Mutating a minibinder against a bacterial PIN domain-containing protein

The target is a bacterial PIN domain-containing protein: MRVLLDTNVLLWWLFDDERLTREATELIADVDNTVYVSAVSAFEIATKSSIGKLSVPGDLAELITKNAFDEMPVTVSHGLEVARLPLHHRDPFDRLLIAQARCESLTLLTGDTKLESYEVKVITVG

The starting minibinder is: RRTRKERFYRLLRFALFRALHKARREGRPREDIEELERYLRLLESGEMSAEEVDRRYNDFIVRRR

Predicted starting complex, target first:
């Protein structure tokens, strides 16, 4: 399975947060799954950390490498795909993650049930 | 309820297991694969503390950059 972590799920993993369900933990730990972390999540974390809205668990790039996650860069095609999404909600970070999941045929692992309304494979955890 | 030490061990074990599998899939040098296998064995057997395995693994990552 090719899995894309949303930003909260990534942070829950890195902190071993109890909000991460057993199902989500098993999916991320399964070595037969490719686990992607998007540059969108790095941007979101950096942005919110700079204004005090979340804690950074250390050097994110190092933690991604240490966990043997794969990085998912943002392409022009990913950005343009956002325009094809229904207007269910306005969070630009979430919308770009959804666009990436559609373009790259990824399963999005998220704690947000609102993302189930998009035409993308979603596993809702939490 | 998991303690801080149990969480640290758990996350390190997951990280090493994923790193080993990725190194095998990518065809990394034999010595790198053997080093990761050794860290995982030492951790799981308890022969080396999780803190010391973590330090060695961090050094391994830095040397491989």
């Amino acid at each position: 399975m090719r899995v894309l972590l949303d930003t909260n799920v990534l942070l829950w993993w890195l902190f071993d947060d109890e909000r991460l369900t057993r199902e989500a933990t098993e999916l991320i730990a399964d070595v037969d799954n490719t686990v992607y972390v998007s540059a969108v999540s790095a941007f979101e974390i950096a942005t919110k950390s700079s204004i005090g809205k979340l804690s950074v668990p250390g050097d994110l790039a190092e933690l991604i490498t240490k966990n043997a996650f794969d990085e998912m860069p943002v392409t022009v095609s990913h950005g343009l795909e956002v325009a094809r999404l229904p207007l269910h909600h306005r969070d630009p970070f979430d919308r770009l993650l959804i666009a990436q999941a559609r373009c790259e045929s990824l399963t999005l692992l998220t704690g947000d049930t609102k993302l189930e309304s998009y035409e993308v494979k979603v596993i809702t955890v939490g | 309820r998991r303690t801080r030490k149990e969480r640290f061990y758990r996350l390190l074990r997951f990280a090493l297991f994923r790193a080993l599998h990725k190194a095998r899939r990518e065809g990394r040098p034999r010595e790198d694969i053997e080093e990761l296998e050794r860290y995982l064995r030492l951790l799981e057997s308890g022969e080396m503390s999780a803190e010391e395995v973590d330090r060695r693994y961090n050094d391994f990552i830095v040397r491989r950059r």

Every structure here is a model, and every verdict on binding is a prediction drawn from the modeled interface, not a measurement.

Mutant 1. F14V+D54T is made on the starting design, the first reference, where binder Phe14 in helix 1 rests against target Trp13, Thr25 and Ala29, and binder Asp54 in helix 3 forms a salt bridge with target Lys66. The pair is computed to be strongly unfavorable. Val14 no longer reaches Thr25, and Thr54 makes no lasting contact. Lost packing, lost charge pairing or both could be responsible.

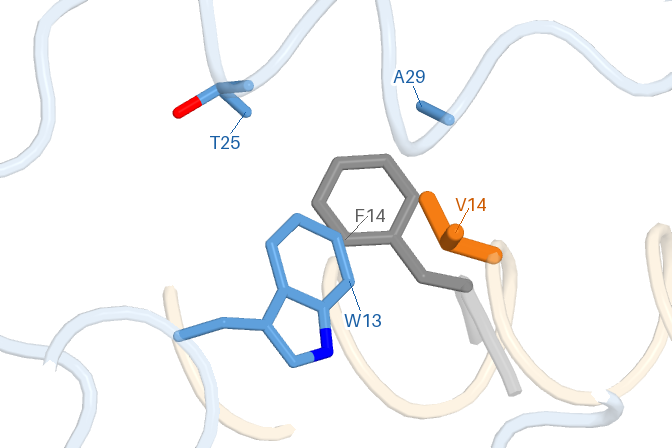
F14V is shown with target Trp13, Thr25 and Ala29, with the old side chain in gray, the new one in orange and target residues in blue. Throughout, dashed lines are the polar contacts of just the one model drawn; only those that persist from model to model count as bonds in the text.

Mutant 2. K22W replaces a helix 1 lysine that lies against target Ala68 and pairs with target Asp70. It is predicted to impair binding severely. The mutant cannot be placed reliably on the target, so its contacts are unknown, but a bulky, neutral ring probably suits this acidic spot poorly.

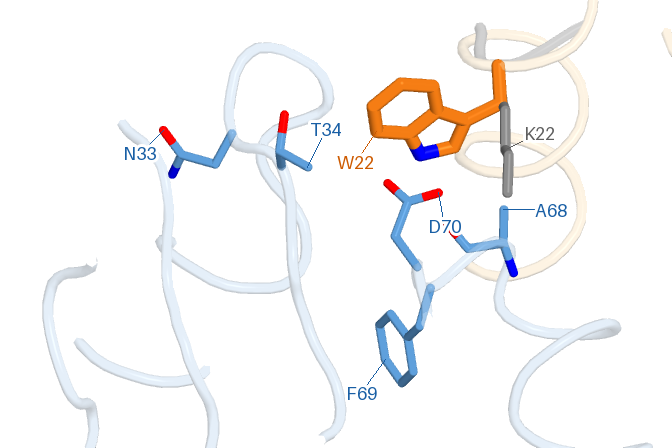
K22W is laid onto the reference pose, near target Asn33, Thr34, Ala68, Phe69 and Asp70.

Mutant 3. R1N changes the binder's first residue, a loop arginine salt-bridged to target Glu18. The mutation is computed to be unfavorable. Asn1 finds no steady partner. Elsewhere, binder Lys22 gains a hydrogen bond to the backbone of target Phe69 and binder Ile61 meets target Thr65, while binder Arg18 loses its bond to the backbone of target Ala68. The missing positive charge is a plausible cause.

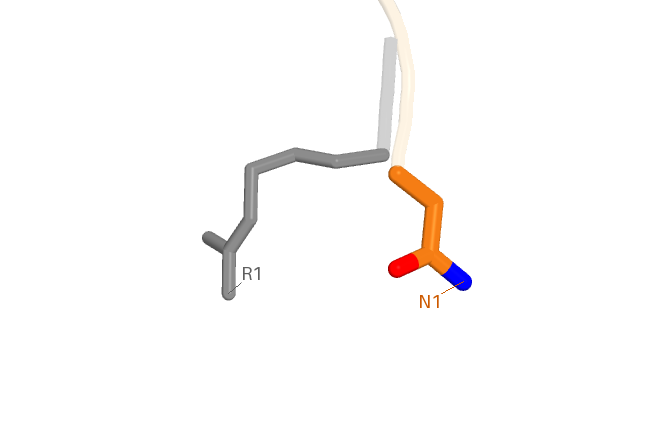
R1N is shown with the old binder laid onto the new pose and no target residue close enough to draw.

Mutant 4. H21Y+Y57R alters helices 1 and 3. Binder His21 touches target Val31, binder Tyr57 touches target Lys66, and each hydrogen-bonds to its partner's backbone. Together the mutations are predicted to impair binding greatly. No trustworthy pose emerges. Arg57 might repel Lys66, but the effects of the two changes cannot be separated.

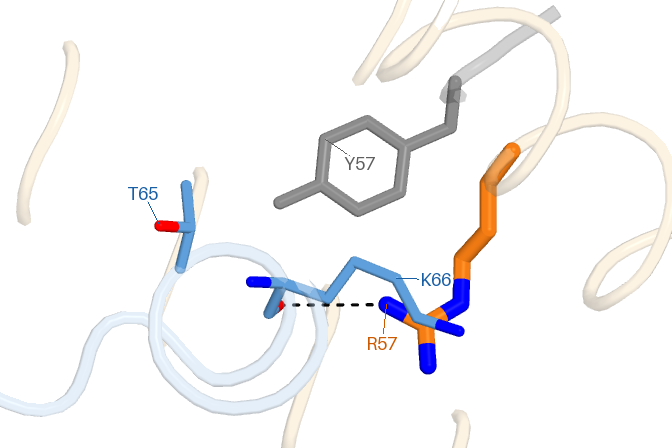
Y57R is shown beside target Thr65 and Lys66.

Mutant 5. A19M+V62R changes a helix 1 alanine that only grazes target Ala68 and a helix 3 valine with no steady target contact. The combination is computed to be favorable and becomes the reference. Met19 settles against Ala68, and binder Arg62 lies along target Glu62, forming a salt bridge. Longer side chains seem to reach surface that the short ones leave unused, though either could account for the gain.

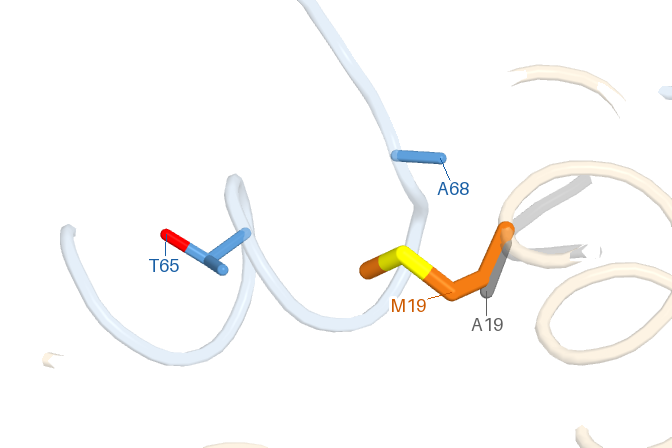
A19M is shown with target Thr65 and Ala68.

Mutant 6. R7Y+F14N falls in helix 1, where Arg7 leans on target Asp16 and Phe14 covers target Trp13, Thr25 and Ala29. This mutant is predicted to impair binding. Tyr7 still touches Asp16 and adds a hydrogen bond to the Trp13 backbone, but Asn14 keeps only Trp13, and binder Leu11 leaves Asp16. A small polar residue probably covers the largely nonpolar patch poorly, although R7Y may contribute.

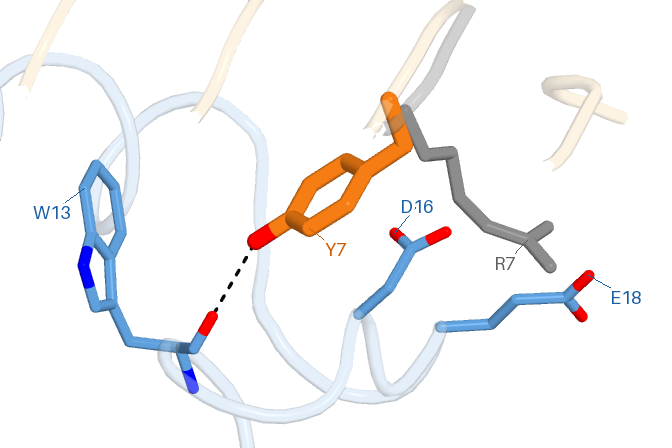
R7Y is shown among target Trp13, Asp16 and Glu18.

Mutant 7. Y57W replaces the tyrosine that lies against target Lys66 and bonds to its backbone. The swap is computed to be highly unfavorable. Trp57 keeps the packing without the hydrogen bond. Binder Arg2 gains a salt bridge to target Asp16 and binder Met19 reaches Lys66, while binder Arg18 loses its bond to the backbone of target Asn33. An aromatic ring alone is apparently not enough, which points to the tyrosine hydroxyl.

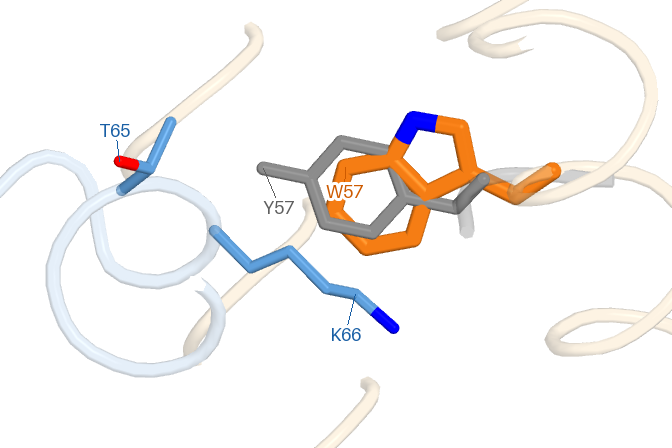
Y57W is shown next to target Thr65 and Lys66.

Mutant 8. R62S removes the recently added binder arginine that pairs with target Glu62. It is predicted to impair binding. Short, neutral Ser62 makes no lasting contact. Since binder Met19 is still present, this suggests that Arg62 contributes in its own right, through reach and charge.

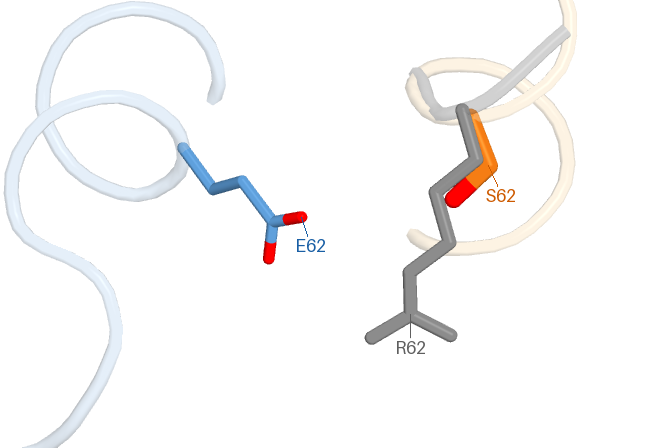
R62S is shown opposite target Glu62.

Mutant 9. R7D reverses the charge of the helix 1 arginine resting on target Asp16. The reversal is computed to be unfavorable. Asp7 still touches Asp16, but this brings negative charges together, and their repulsion is the likely cost.

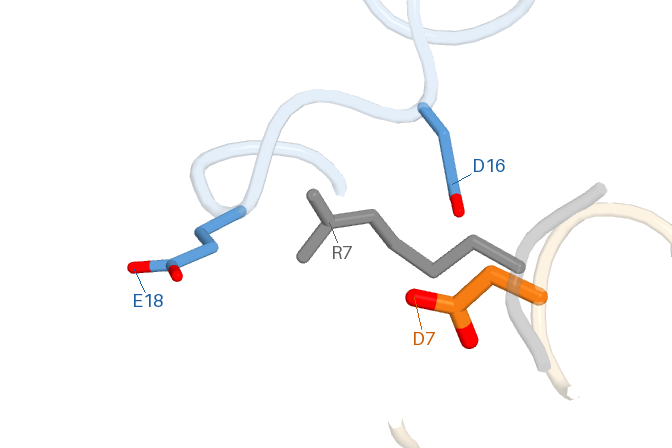
R7D is shown with target Asp16 and Glu18.

Mutant 10. R1K+H21M changes the loop arginine paired with target Glu18 and the histidine lying against target Val31. The pair is predicted to impair binding. Lys1 only brushes Glu18, while Met21 stays on Val31. From this mutant alone, either the lost salt bridge or the missing histidine ring could be the cause.

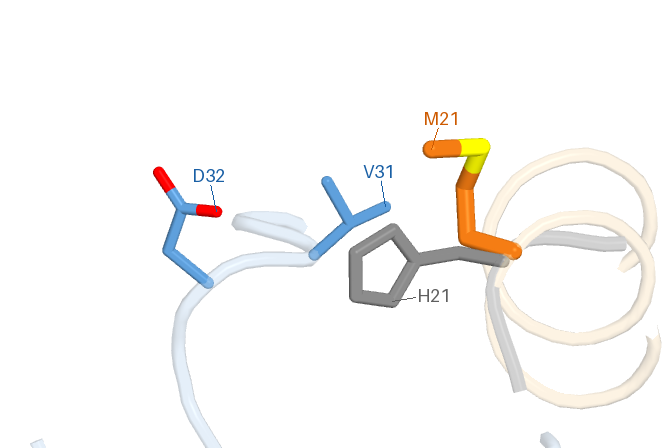
H21M is shown near target Val31 and Asp32.

Mutant 11. In H21I+I61W, the old histidine contacts target Val31, and the old helix 3 isoleucine contacts target Thr65 and Lys66. The result is computed to be strongly unfavorable. Ile21 retains Val31, and Trp61 adds target Glu62 to the existing partners, but binder Arg18 and Lys22 both lose their hold on target Ala68. One or both substitutions may disturb how helix 1 sits, outweighing the extra packing.

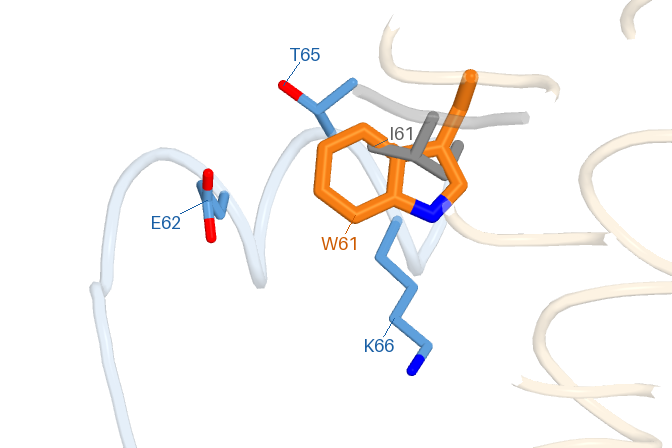
I61W is shown with target Glu62, Thr65 and Lys66.

Mutant 12. R1K now comes alone, replacing the arginine salt-bridged to target Glu18. Predicted binding is essentially unchanged, and the reference keeps Arg1. Lys1 touches Glu18 and preserves the bridge, so either positive residue seems to serve. This makes H21M the likelier problem in mutant 10, although Lys1 sits differently there.

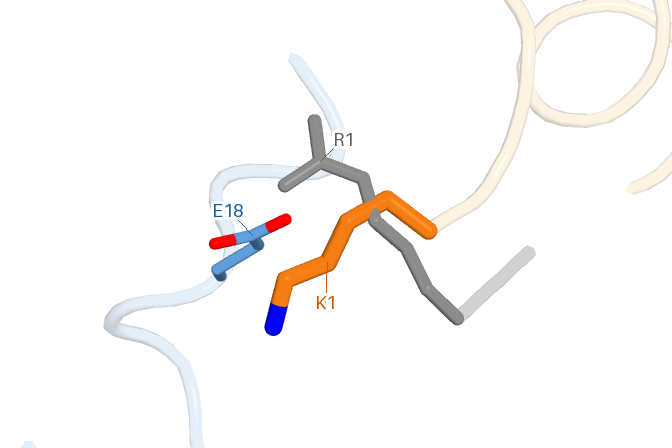
R1K is shown beside target Glu18.

Mutant 13. F14W+R18V changes residues a turn apart in helix 1. Phe14 covers target Trp13, Thr25 and Ala29. Arg18 hydrogen-bonds to the target backbone at Ile28, Asp30, Asn33, Asn67 and Ala68, and rests against target Val35 and Phe69. The mutations are predicted to impair binding drastically. The modeled placement is too uncertain to give contacts. A valine side chain cannot make those hydrogen bonds, a likely cost, though the larger Trp14 may also interfere.

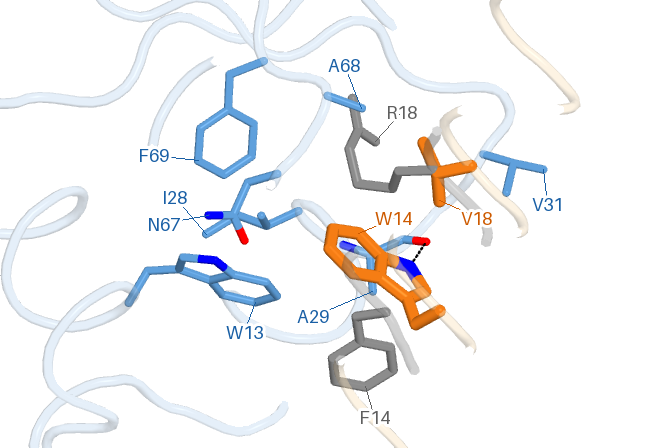
F14W+R18V is shown with target Trp13, Ile28, Ala29, Val31, Asn67, Ala68 and Phe69.

Mutant 14. F17W enlarges a helix 1 ring that touches target Val31. The change is computed to be about neutral and is not carried forward. Trp17 only skims Val31, which suggests that close packing from this position matters little.

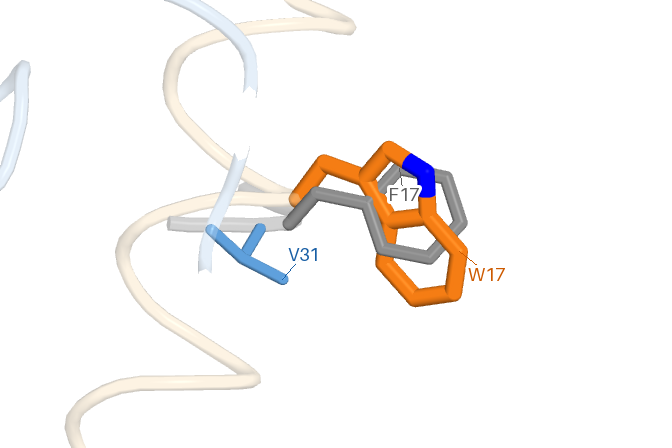
F17W is shown next to target Val31.

Mutant 15. R18Q changes only the arginine that bonds to the target backbone around Ile28 to Asn33 and at Asn67 and Ala68. It is computed to be very unfavorable. Gln18 keeps just the bond to Ile28, and binder Phe14 slips off target Thr25. Arginine's length and its guanidinium group, rich in hydrogen-bond donors, probably let it join stretches of backbone that glutamine cannot span.

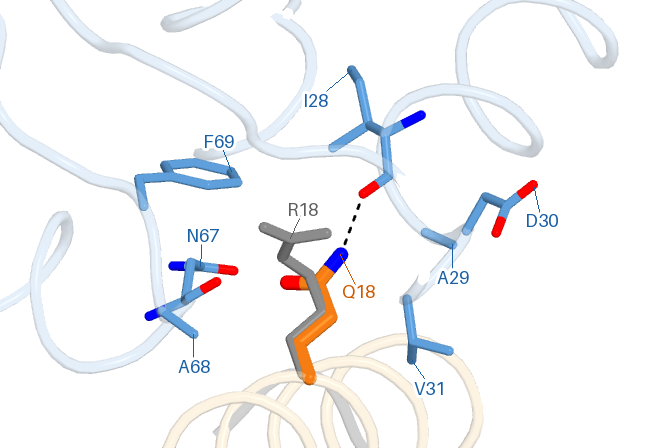
R18Q is shown among target Ile28 to Val31 and Asn67 to Phe69.

Mutant 16. Y57H puts a smaller ring in place of the tyrosine that contacts target Lys66 and bonds to its backbone. The mutation is predicted to impair binding sharply. His57 touches Lys66 without the hydrogen bond, and binder Met19 moves from target Ala68 to Lys66. Larger and smaller rings both lose the bond, strengthening the inference that a well-placed hydroxyl matters.

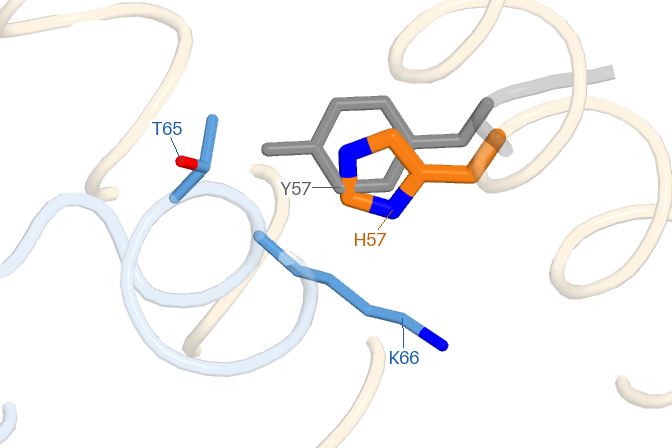
Y57H is shown with target Thr65 and Lys66.

Mutant 17. F8I replaces a helix 1 phenylalanine that has no steady contact with the target. It is predicted to improve binding, and this mutant becomes the reference. Ile8 has no steady contact either, although binder Arg2 regains the salt bridge to target Asp16 seen in the starting design. An indirect effect on the nearby loop is possible, but the contacts do not clearly explain the gain.

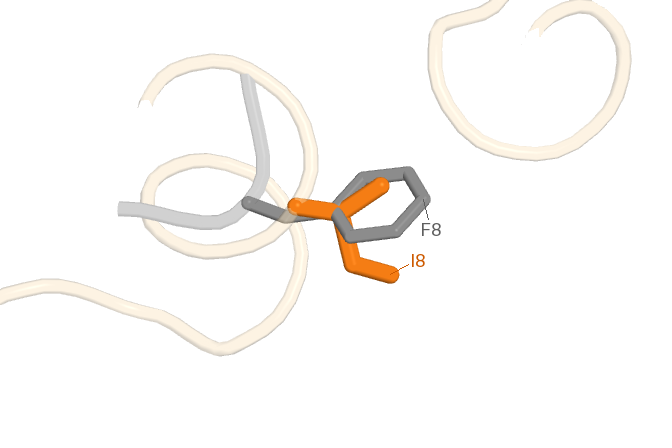
F8I is shown with no target residue near enough to draw.

Mutant 18. N58D gives a negative charge to a helix 3 position that hydrogen-bonds to target Lys66. Computed binding stays about level, so Asn58 remains in the reference. Asp58 forms a salt bridge with Lys66. That lysine already pairs with binder Asp54, so another acid may add little once the cost of shedding its water is paid.

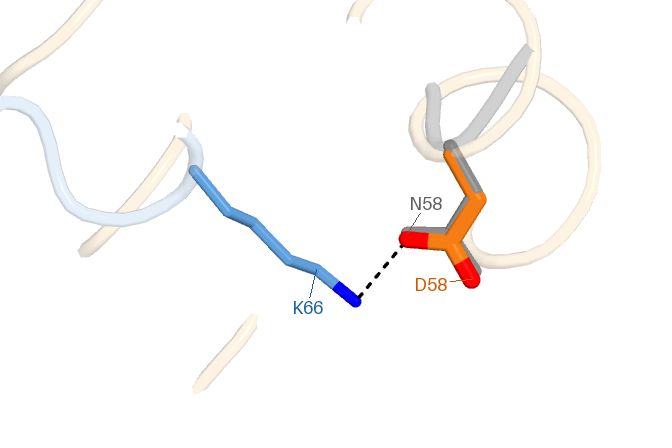
N58D is shown beside target Lys66.

Mutant 19. A15E replaces a helix 1 alanine in faint contact with target Lys66 and Asn67. It is computed to be strongly unfavorable. Glu15 presses against Lys66 without forming a salt bridge, and the binder shifts on the target. There is probably too little room for a long, charged side chain.

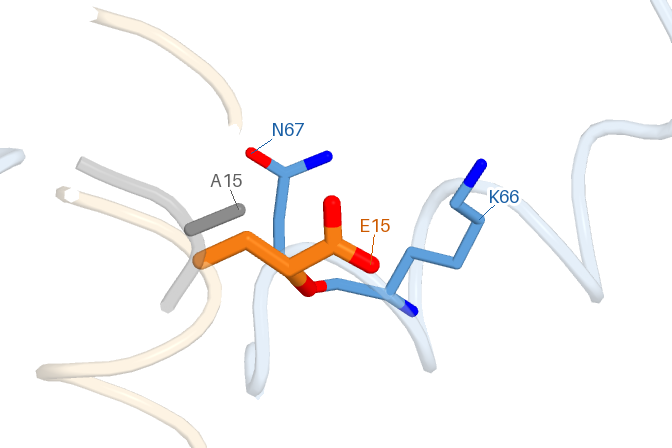
A15E is shown near target Lys66 and Asn67.

The best design overall carries F8I+A19M+V62R and is predicted to bind far better than the starting minibinder: RRTRKERIYRLLRFALFRMLHKARREGRPREDIEELERYLRLLESGEMSAEEVDRRYNDFIRRRR

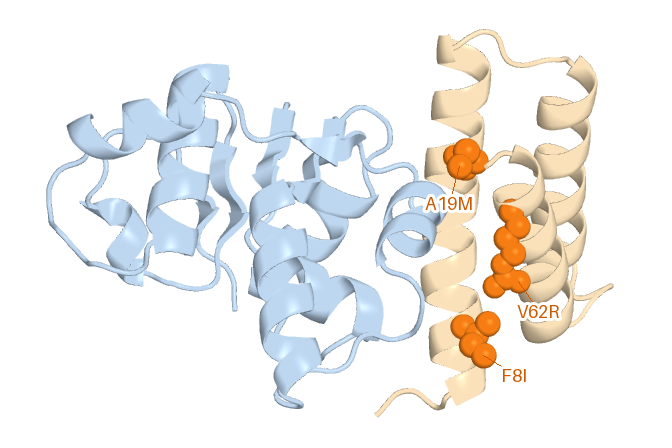
The whole final complex is shown with the target in pale blue, the binder in pale orange and side chains that differ from the start as orange spheres.

Against this target, the predictions favor a binder that hydrogen-bonds to the target backbone from both helices 1 and 3. Binder Arg18 links target Ile28, Asp30 and Asn33 with Asn67 and Ala68, while binder Tyr57 holds the backbone of target Lys66. No replacement tried matches either. Around them, the models favor keeping binder Phe14 over target Trp13, Thr25 and Ala29, binder His21 on target Val31, binder Ile61 on target Thr65 and Lys66, and binder Met19 on target Ala68, although these positions are changed only alongside others.

The predictions also favor positive side chains facing the target's acids: binder Arg62 for Glu62, Lys22 for Asp70, arginines at 2, 7 and 10 near Asp16, and arginine or lysine at position 1, though its bridge to Glu18 is absent from the final model. Target Lys66 is met by binder Asp54 and by either asparagine or aspartate at 58. Isoleucine is preferred to phenylalanine at binder position 8, for unclear reasons. The changes to avoid, by these predictions, are shortening Arg18, exchanging Tyr57 for another ring, placing an acid beside target Asp16, trading Lys22 for a bulky aromatic, and putting a long, charged residue in place of the small Ala15.